# Mutating a minibinder against a transcriptional regulator

The target was a transcriptional regulator from Alphaproteobacteria.

Target sequence: MADPLGFLIADISRLMRRRFDERARVLGVTRPQWRLMLALSRNEGANQGTLAELIDVEPITLCRMVDRLQESGLVERRADPADRRAWRIYLTDEARPLLDELRAVGADLFEIAMAGLNPAERDALSASLERVRDNLDQRTPSPQKAQANG

Starting binder: GFDALKKALRKVLKLVFIDAKAAKKAMDDAEMLYDDMFEAGLLTEEEHHRFYDILDWLSDGYGLEKAKEALQ

Here is the predicted structure of the unmutated complex.
Amino acid sequence: MADPLGFLIADISRLMRRRFDERARVLGVTRPQWRLMLALSRNEGANQGTLAELIDVEPITLCRMVDRLQESGLVERRADPADRRAWRIYLTDEARPLLDELRAVGADLFEIAMAGLNPAERDALSASLERVRDNLDQRTPSPQKAQANG
Amino acid sequence: GFDALKKALRKVLKLVFIDAKAAKKAMDDAEMLYDDMFEAGLLTEEEHHRFYDILDWLSDGYGLEKAKEALQ
Repeated sequence: MADPLGFLIADISRLMRRRFDERARVLGVTRPQWRLMLALSRNEGANQGTLAELIDVEPITLCRMVDRLQESGLVERRADPADRRAWRIYLTDEARPLLDELRAVGADLFEIAMAGLNPAERDALSASLERVRDNLDQRTPSPQKAQANG
Repeated sequence: GFDALKKALRKVLKLVFIDAKAAKKAMDDAEMLYDDMFEAGLLTEEEHHRFYDILDWLSDGYGLEKAKEALQ
């Protein structure tokens, strides 16, 4: 069963990723790479398991992604002093200029996507989408009110 | 070429109806194959768009018919 709003949400998500991928490709960065770099920029020092969860990939895939960025000099692994079985992942100094460009792409695409919406409209859209996300993230549905996710 | 990516994407399509965990793994594998080909300079801008359109359609429940058409 197709719901026009559901199709719209899926299309918006795909179009935003496509627009971001287009610009990232010019920078020489693939989707796995920019997803991992952006996740690391907000969670520097996270272990590989946490990163795999954040970007929704299998652990073995995350390991391959980290290997590739490490080979390119963009990330490094450091031993976790609290857990010898874990590596903590850090962005290198060489990654900073590229990360800055990726952030600029994101900011530009956000403004393009929100063009024509005033601040109140942007706030209302955000609140509605957060509620939809929270409803989908719940094990027990609770229509018309936000569920506690924490 | 793109035929290898198309084959990888068809594997995902087959698995989404059988085993969600295997489908997810196949999606990751397809994206890593794409990454290898991109690093090797083997992909045009048009092939980039084709791959990610299909991958994204396969990843959501509203895009499967479009993915099927693109992979015929």

Every structure and binding outcome here came from computation, and none was measured.

## Polar contacts along binder helices 2 and 3

Making E39S/D53Q in the starting binder left predicted binding about where it was. Binder E39 had hydrogen-bonded to target Q33, which serine only grazed. Glutamine at 53 gave up a salt bridge to target R14, and binder W57 also came off that arginine. These contacts seemed dispensable, and the starting binder remained the incumbent, the best design so far and the base for the next.

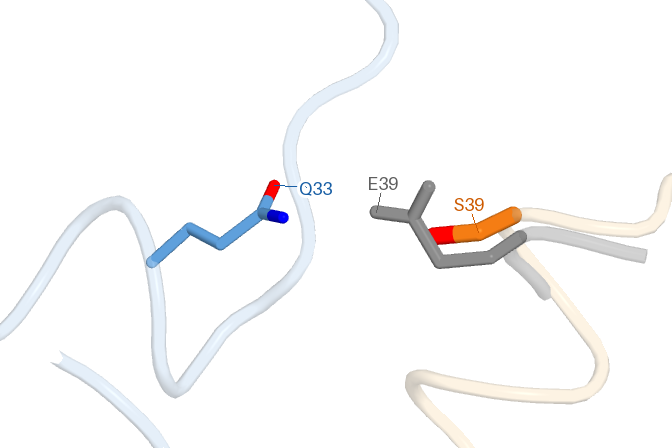
Binder E39S beside target Q33, with the old side chain gray, the new one orange and the target blue. Here and below, any dashes link polar atoms that lie close in one sampled model; the text goes by what most predictions agree on, which may be fewer bonds.

L43M/D56E came out far worse than the incumbent in the prediction. Binder L43, in a loop, had only brushed target R25, whereas binder D56 on helix 3 had rested against target R14 and R17 and formed salt bridges with R17 and R31. The mutant could not be placed reliably. Glutamate keeps the charge but adds a methylene, so I suspected a poor fit among the arginines, though the mutations were not separated.

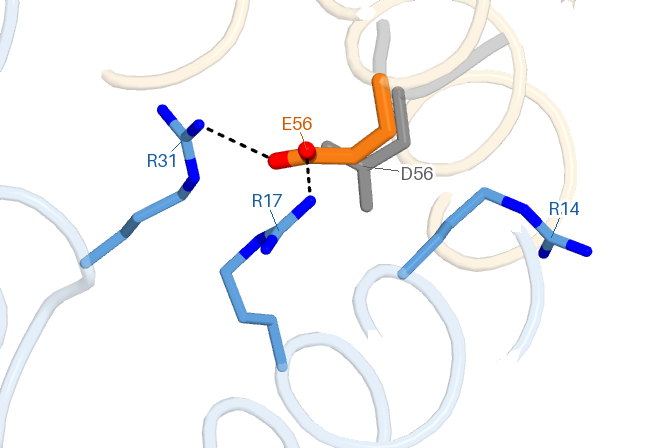
Binder D56E with target R14, R17 and R31.

Relative to the incumbent, D29G/H48F was predicted to bind about the same. Glycine removed only a glancing contact between binder D29 and target R64. Phenylalanine at 48 lay against target D21 and R25, as histidine had, and also reached E22. The pair brought no net benefit and was not kept.

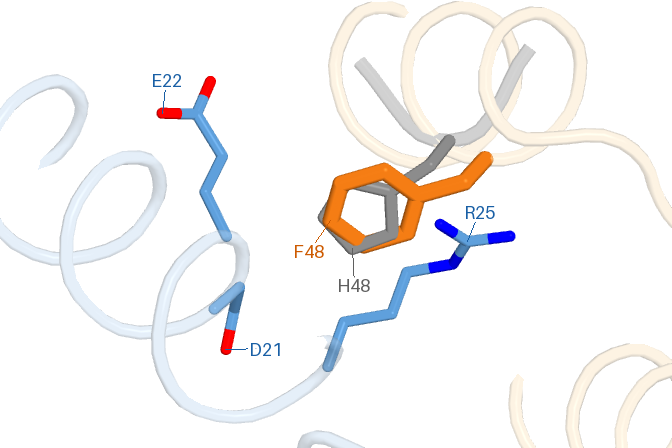
Binder H48F with target D21, E22 and R25.

With K24E/F38I/H48N/D53Q, predicted binding fell steeply. Binder K24 had hydrogen-bonded to the backbone of target D56, and binder F38 had covered target R25, G28 and T30. Binder H48 and D53 had met target R25 and R14, respectively. No trustworthy complex emerged. A new carboxylate near target D56 or the loss of the flat ring at 38 could each have been responsible.

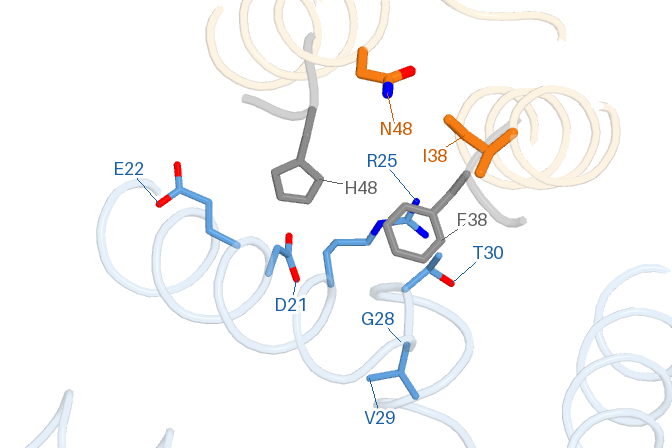
Binder F38I/H48N with target D21, R25, G28 and T30.

L15E/D35V/E39K/H48S ranked below the incumbent in computed binding. Binder L15 had made no lasting contact, but binder D35 had hydrogen-bonded to target T30 and paired with R68. The mutant's position was too uncertain to show what became of these contacts, or those of binder E39 and H48. Removing acids and adding a lysine plausibly suited this arginine-rich surface poorly.

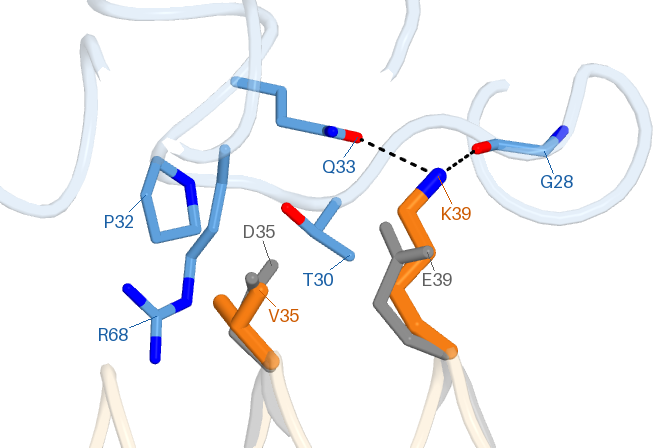
Binder D35V/E39K with target T30, P32, Q33 and R68.

## Helix 3 and the target's charged helix

H49N was predicted to bind better than the incumbent. Binder H49 had simply leaned on target E22. Asparagine hydrogen-bonded to both target E22 and R25 and lay against R18, while binder M32 picked up target P32. An amide can donate to a carboxylate and accept from an arginine, which probably suited this mixed-charge patch. This design became the incumbent.

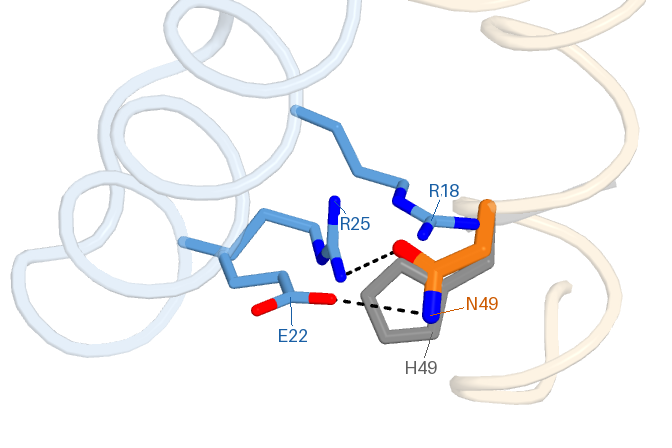
Binder H49N with target R18, E22 and R25.

Adding Y52E/W57D sent predicted binding sharply down. Binder Y52 had lain against target R31 and binder W57 against target R14, and without them no convincing arrangement was found. Acids might look like natural partners for arginine, but its flat head and aliphatic stem also offer surface to a ring, and that packing may have mattered more here.

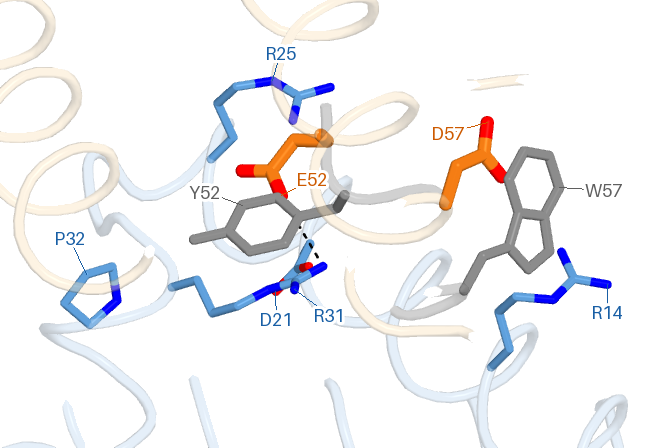
Binder Y52E/W57D with target R14, R31 and P32.

## Around target P32, T61 and R25

For E31W/E39N, the computed result was worse than the incumbent. Tryptophan kept binder E31's contact with target P32 and added R31, but binder M32 lost its own contact with P32. Asparagine at 39 no longer hydrogen-bonded to target Q33. The bulky ring may have disturbed neighbouring packing, although its effect was not isolated.

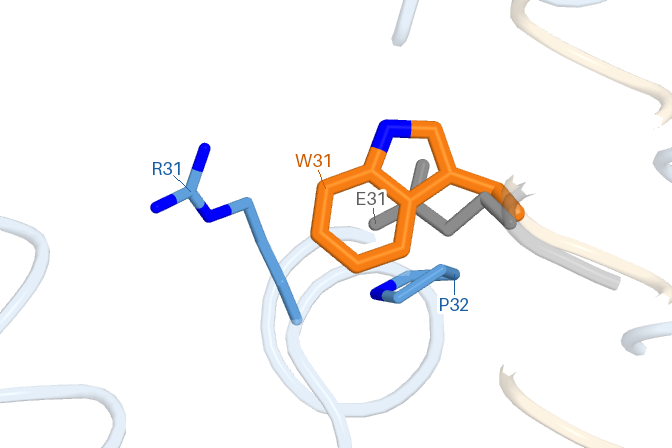
Binder E31W with target R31 and P32.

Against the incumbent, D28S/M32L/Y52E/E65Q was expected to bind far more weakly. Serine at 28 still touched target T61 but lost the hydrogen bonds to it and to the target E58 backbone. Leucine at 32 kept target T61 and R64 but no longer reached P32 or M65. Glutamate at 52 left target R31 for a salt bridge with R25, close to the like-charged D21. Binder position 65 stayed out of contact. The new salt bridge apparently could not offset the losses.

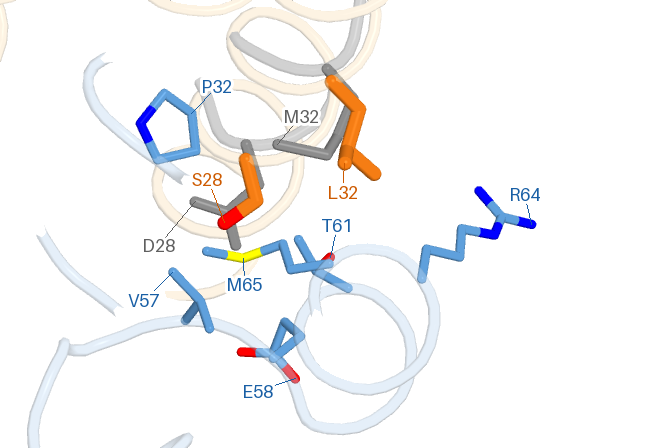
Binder D28S/M32L with target P32, E58, T61, R64 and M65.

Making H48S/D60S raised predicted binding, and both mutations joined H49N in the incumbent. Serine at 48 sat against target R25 as histidine had, and binder position 60 only skimmed target A10 before and after. The contacts did not explain the gain.

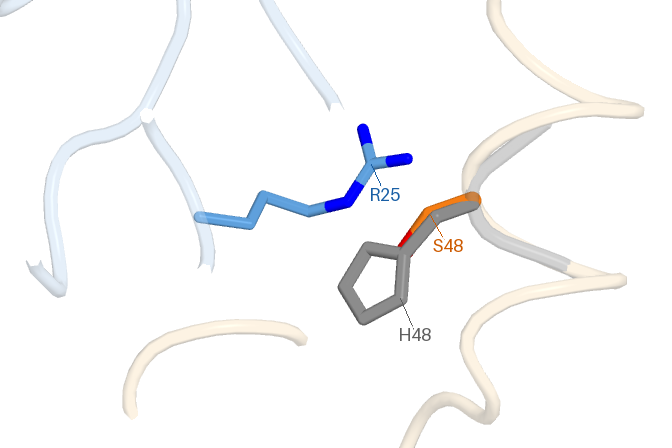
Binder H48S with target R25.

M32D/Y52E fared far worse than the new incumbent in the prediction. Binder M32 had spanned target P32, T61, R64 and M65, and binder Y52 had rested on target R31. The mutant had no dependable placement. A short, charged aspartate seemed a poor substitute for a long nonpolar chain, though the lost ring could also have contributed.

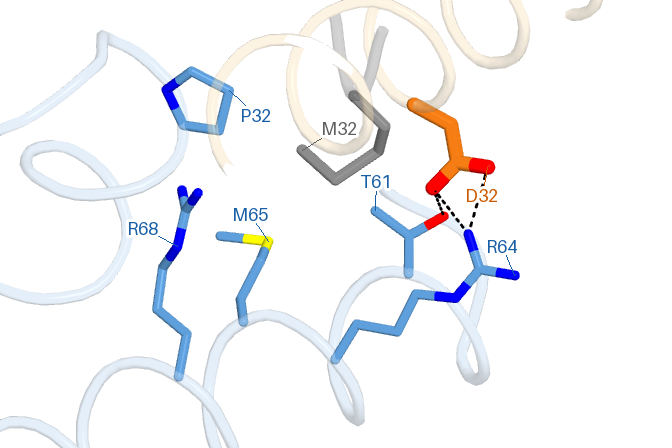
Binder M32D with target P32, T61, R64, M65 and R68.

M32D/W57N was predicted to bind far worse than the incumbent. This design retained binder Y52 but removed the tryptophan that had lain on target R14, and the complex was again unresolved. Suspicion fell on the shared M32D, although each time an aromatic residue had been removed too.

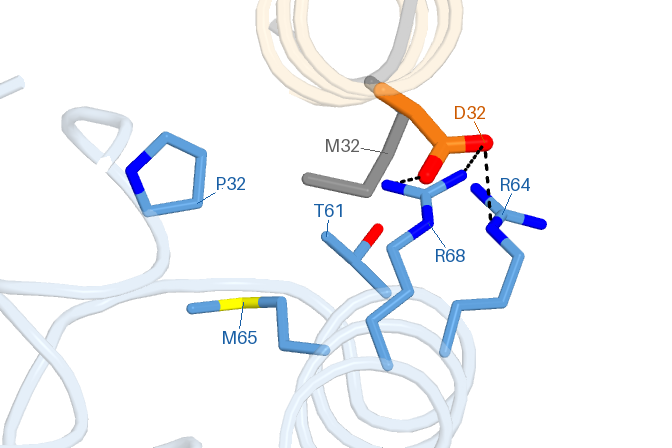
Binder M32D among target P32, T61, R64, M65 and R68.

With L15A/E39K/S48D/N49D, modelled binding went down. Both new aspartates formed salt bridges with target R25, but binder D49 lost the amide's hydrogen bond to target E22 and put a negative charge beside it. Lysine at 39 gave up the bond to target Q33, binder D53 lost its bridge to target R14, and binder position 15 remained out of contact. Repulsion from target E22 was one plausible cost.

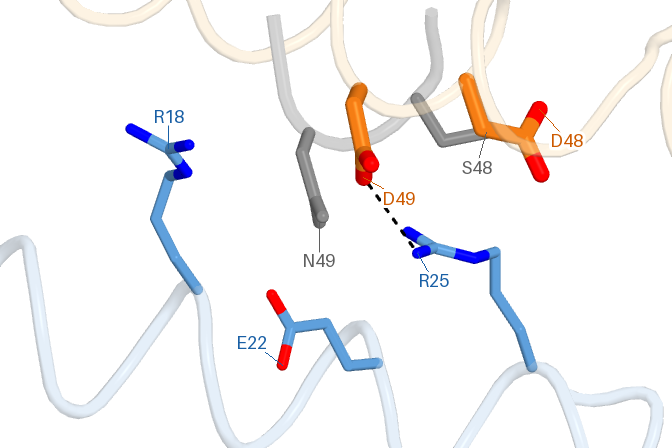
Binder S48D/N49D with target R18, E22 and R25.

## The target's acidic loop and the surface around P32

I18K/D28N/E39D/Y52W came out far ahead of the incumbent in predicted binding and replaced it. Asparagine at 28 lost the hydrogen bond to target T61 but kept the one to the E58 backbone, while removing a negative charge beside that acidic loop. Tryptophan at 52 extended the ring's contact from target R31 to P32. Binder K24 exchanged its backbone hydrogen bond for a salt bridge with target D56. Binder position 18 still made no stable contact, and aspartate at 39 let go of target Q33. D28N and Y52W looked the likeliest contributors, but neither was tested alone.

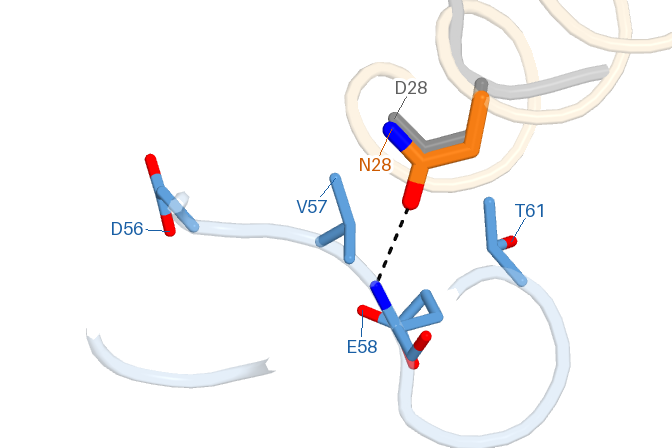
Binder D28N with target D56, V57, E58 and T61.

Relative to this incumbent, M32Y was expected to bind far worse. Where methionine had reached target P32, T61, R64 and M65, tyrosine met only R64. Binder N28 also lost its bond to the target E58 backbone, and binder D36 its salt bridge with target R64. The rigid ring probably could not settle where the flexible chain had.

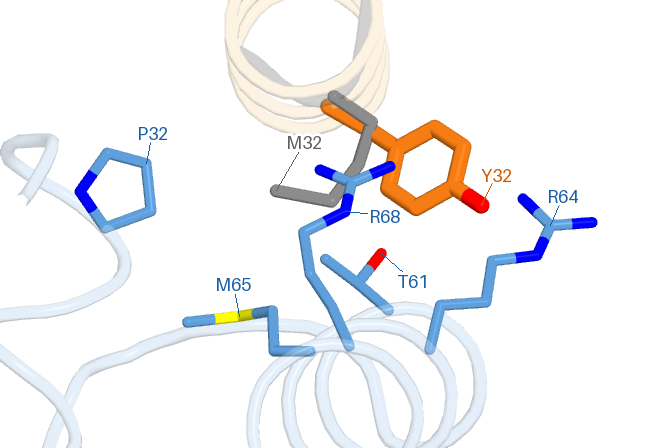
Binder M32Y with target P32, T61, R64 and M65.

Introducing K24V cut predicted binding severely. The lysine had lain along target D56 and V57 and paired with the D56 carboxylate. Valine scarcely reached that aspartate, and a new contact between binder K25 and target E58 did not compensate. The site appeared to need length, positive charge or both.

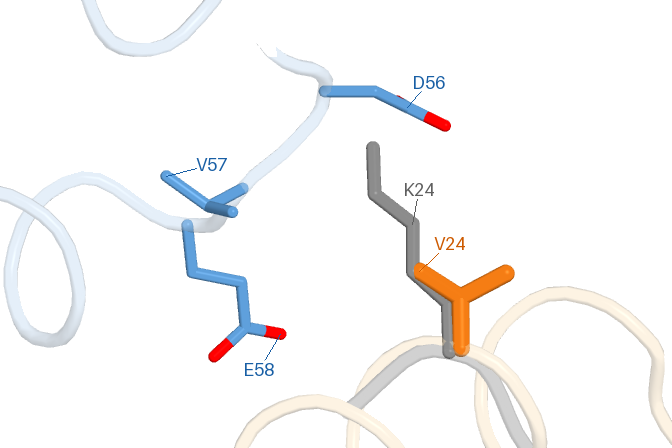
Binder K24V with target D56, V57 and E58.

D35V/W52Y was computed to be worse than the incumbent. Valine at 35 still touched target T30, P32 and R68, but could make neither the hydrogen bond to T30 nor the salt bridge to R68. Tyrosine at 52 kept target R31 and lost P32, and binder M32 lost P32 as well. Either mutation could have explained the decline.

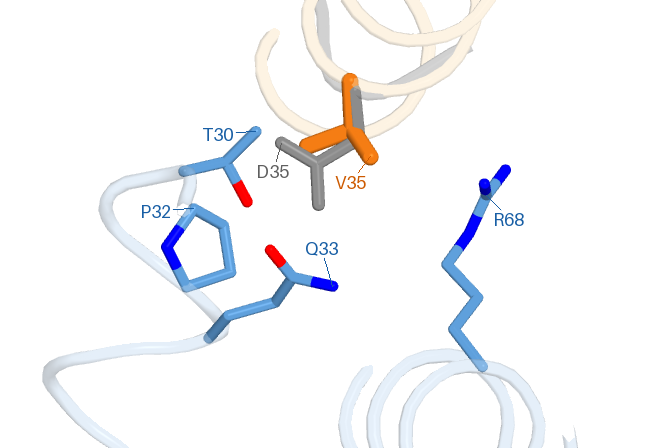
Binder D35V with target T30, P32, Q33 and R68.

## The whole interface

The best design carried I18K/D28N/E39D/H48S/H49N/Y52W/D60S. Its interface was confidently modelled, and it was predicted to bind far better than the starting binder.

Final binder: GFDALKKALRKVLKLVFKDAKAAKKAMNDAEMLYDDMFDAGLLTEEESNRFWDILDWLSSGYGLEKAKEALQ

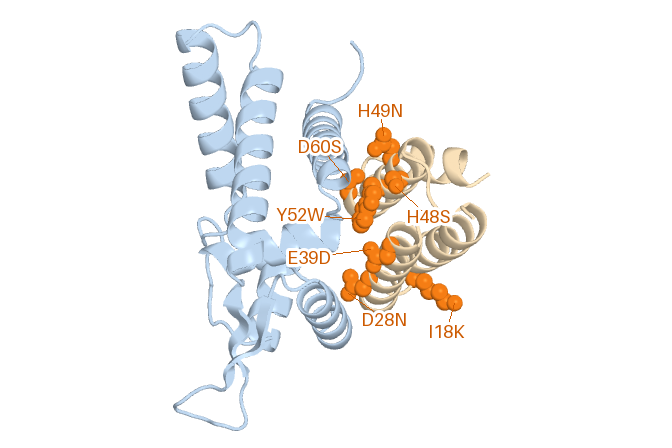
The final complex, with the target pale blue, the binder pale orange and the side chains that differ from the start as orange spheres.

On binder helix 2, the predictions favored a long, positive K24 against target D56 and a flexible, nonpolar M32 among target P32, T61, R64 and M65. On helix 3, they favored the neutral amide of N49 between target E22 and R25. Single mutations supported each of these.

Evidence from combined mutations pointed to an amide at binder 28 beside the acidic loop, an aspartate at binder 35 for target T30 and R68, and another at binder 56 for target R17 and R31. It also favored aromatic rings at binder 38, 52 and perhaps 57, with tryptophan at 52 covering target R31 and P32. Serine sufficed at binder 48, and the hydrogen bond from binder 39 seemed expendable.

The predictions argued against shortening and neutralizing binder K24, putting a ring or an acid at binder 32, trading the interface aromatics for acids, and placing carboxylates beside target D21, E22 or the acidic loop. For all the target's arginines, the models favored acids only at particular sites, with amides and close packing between them.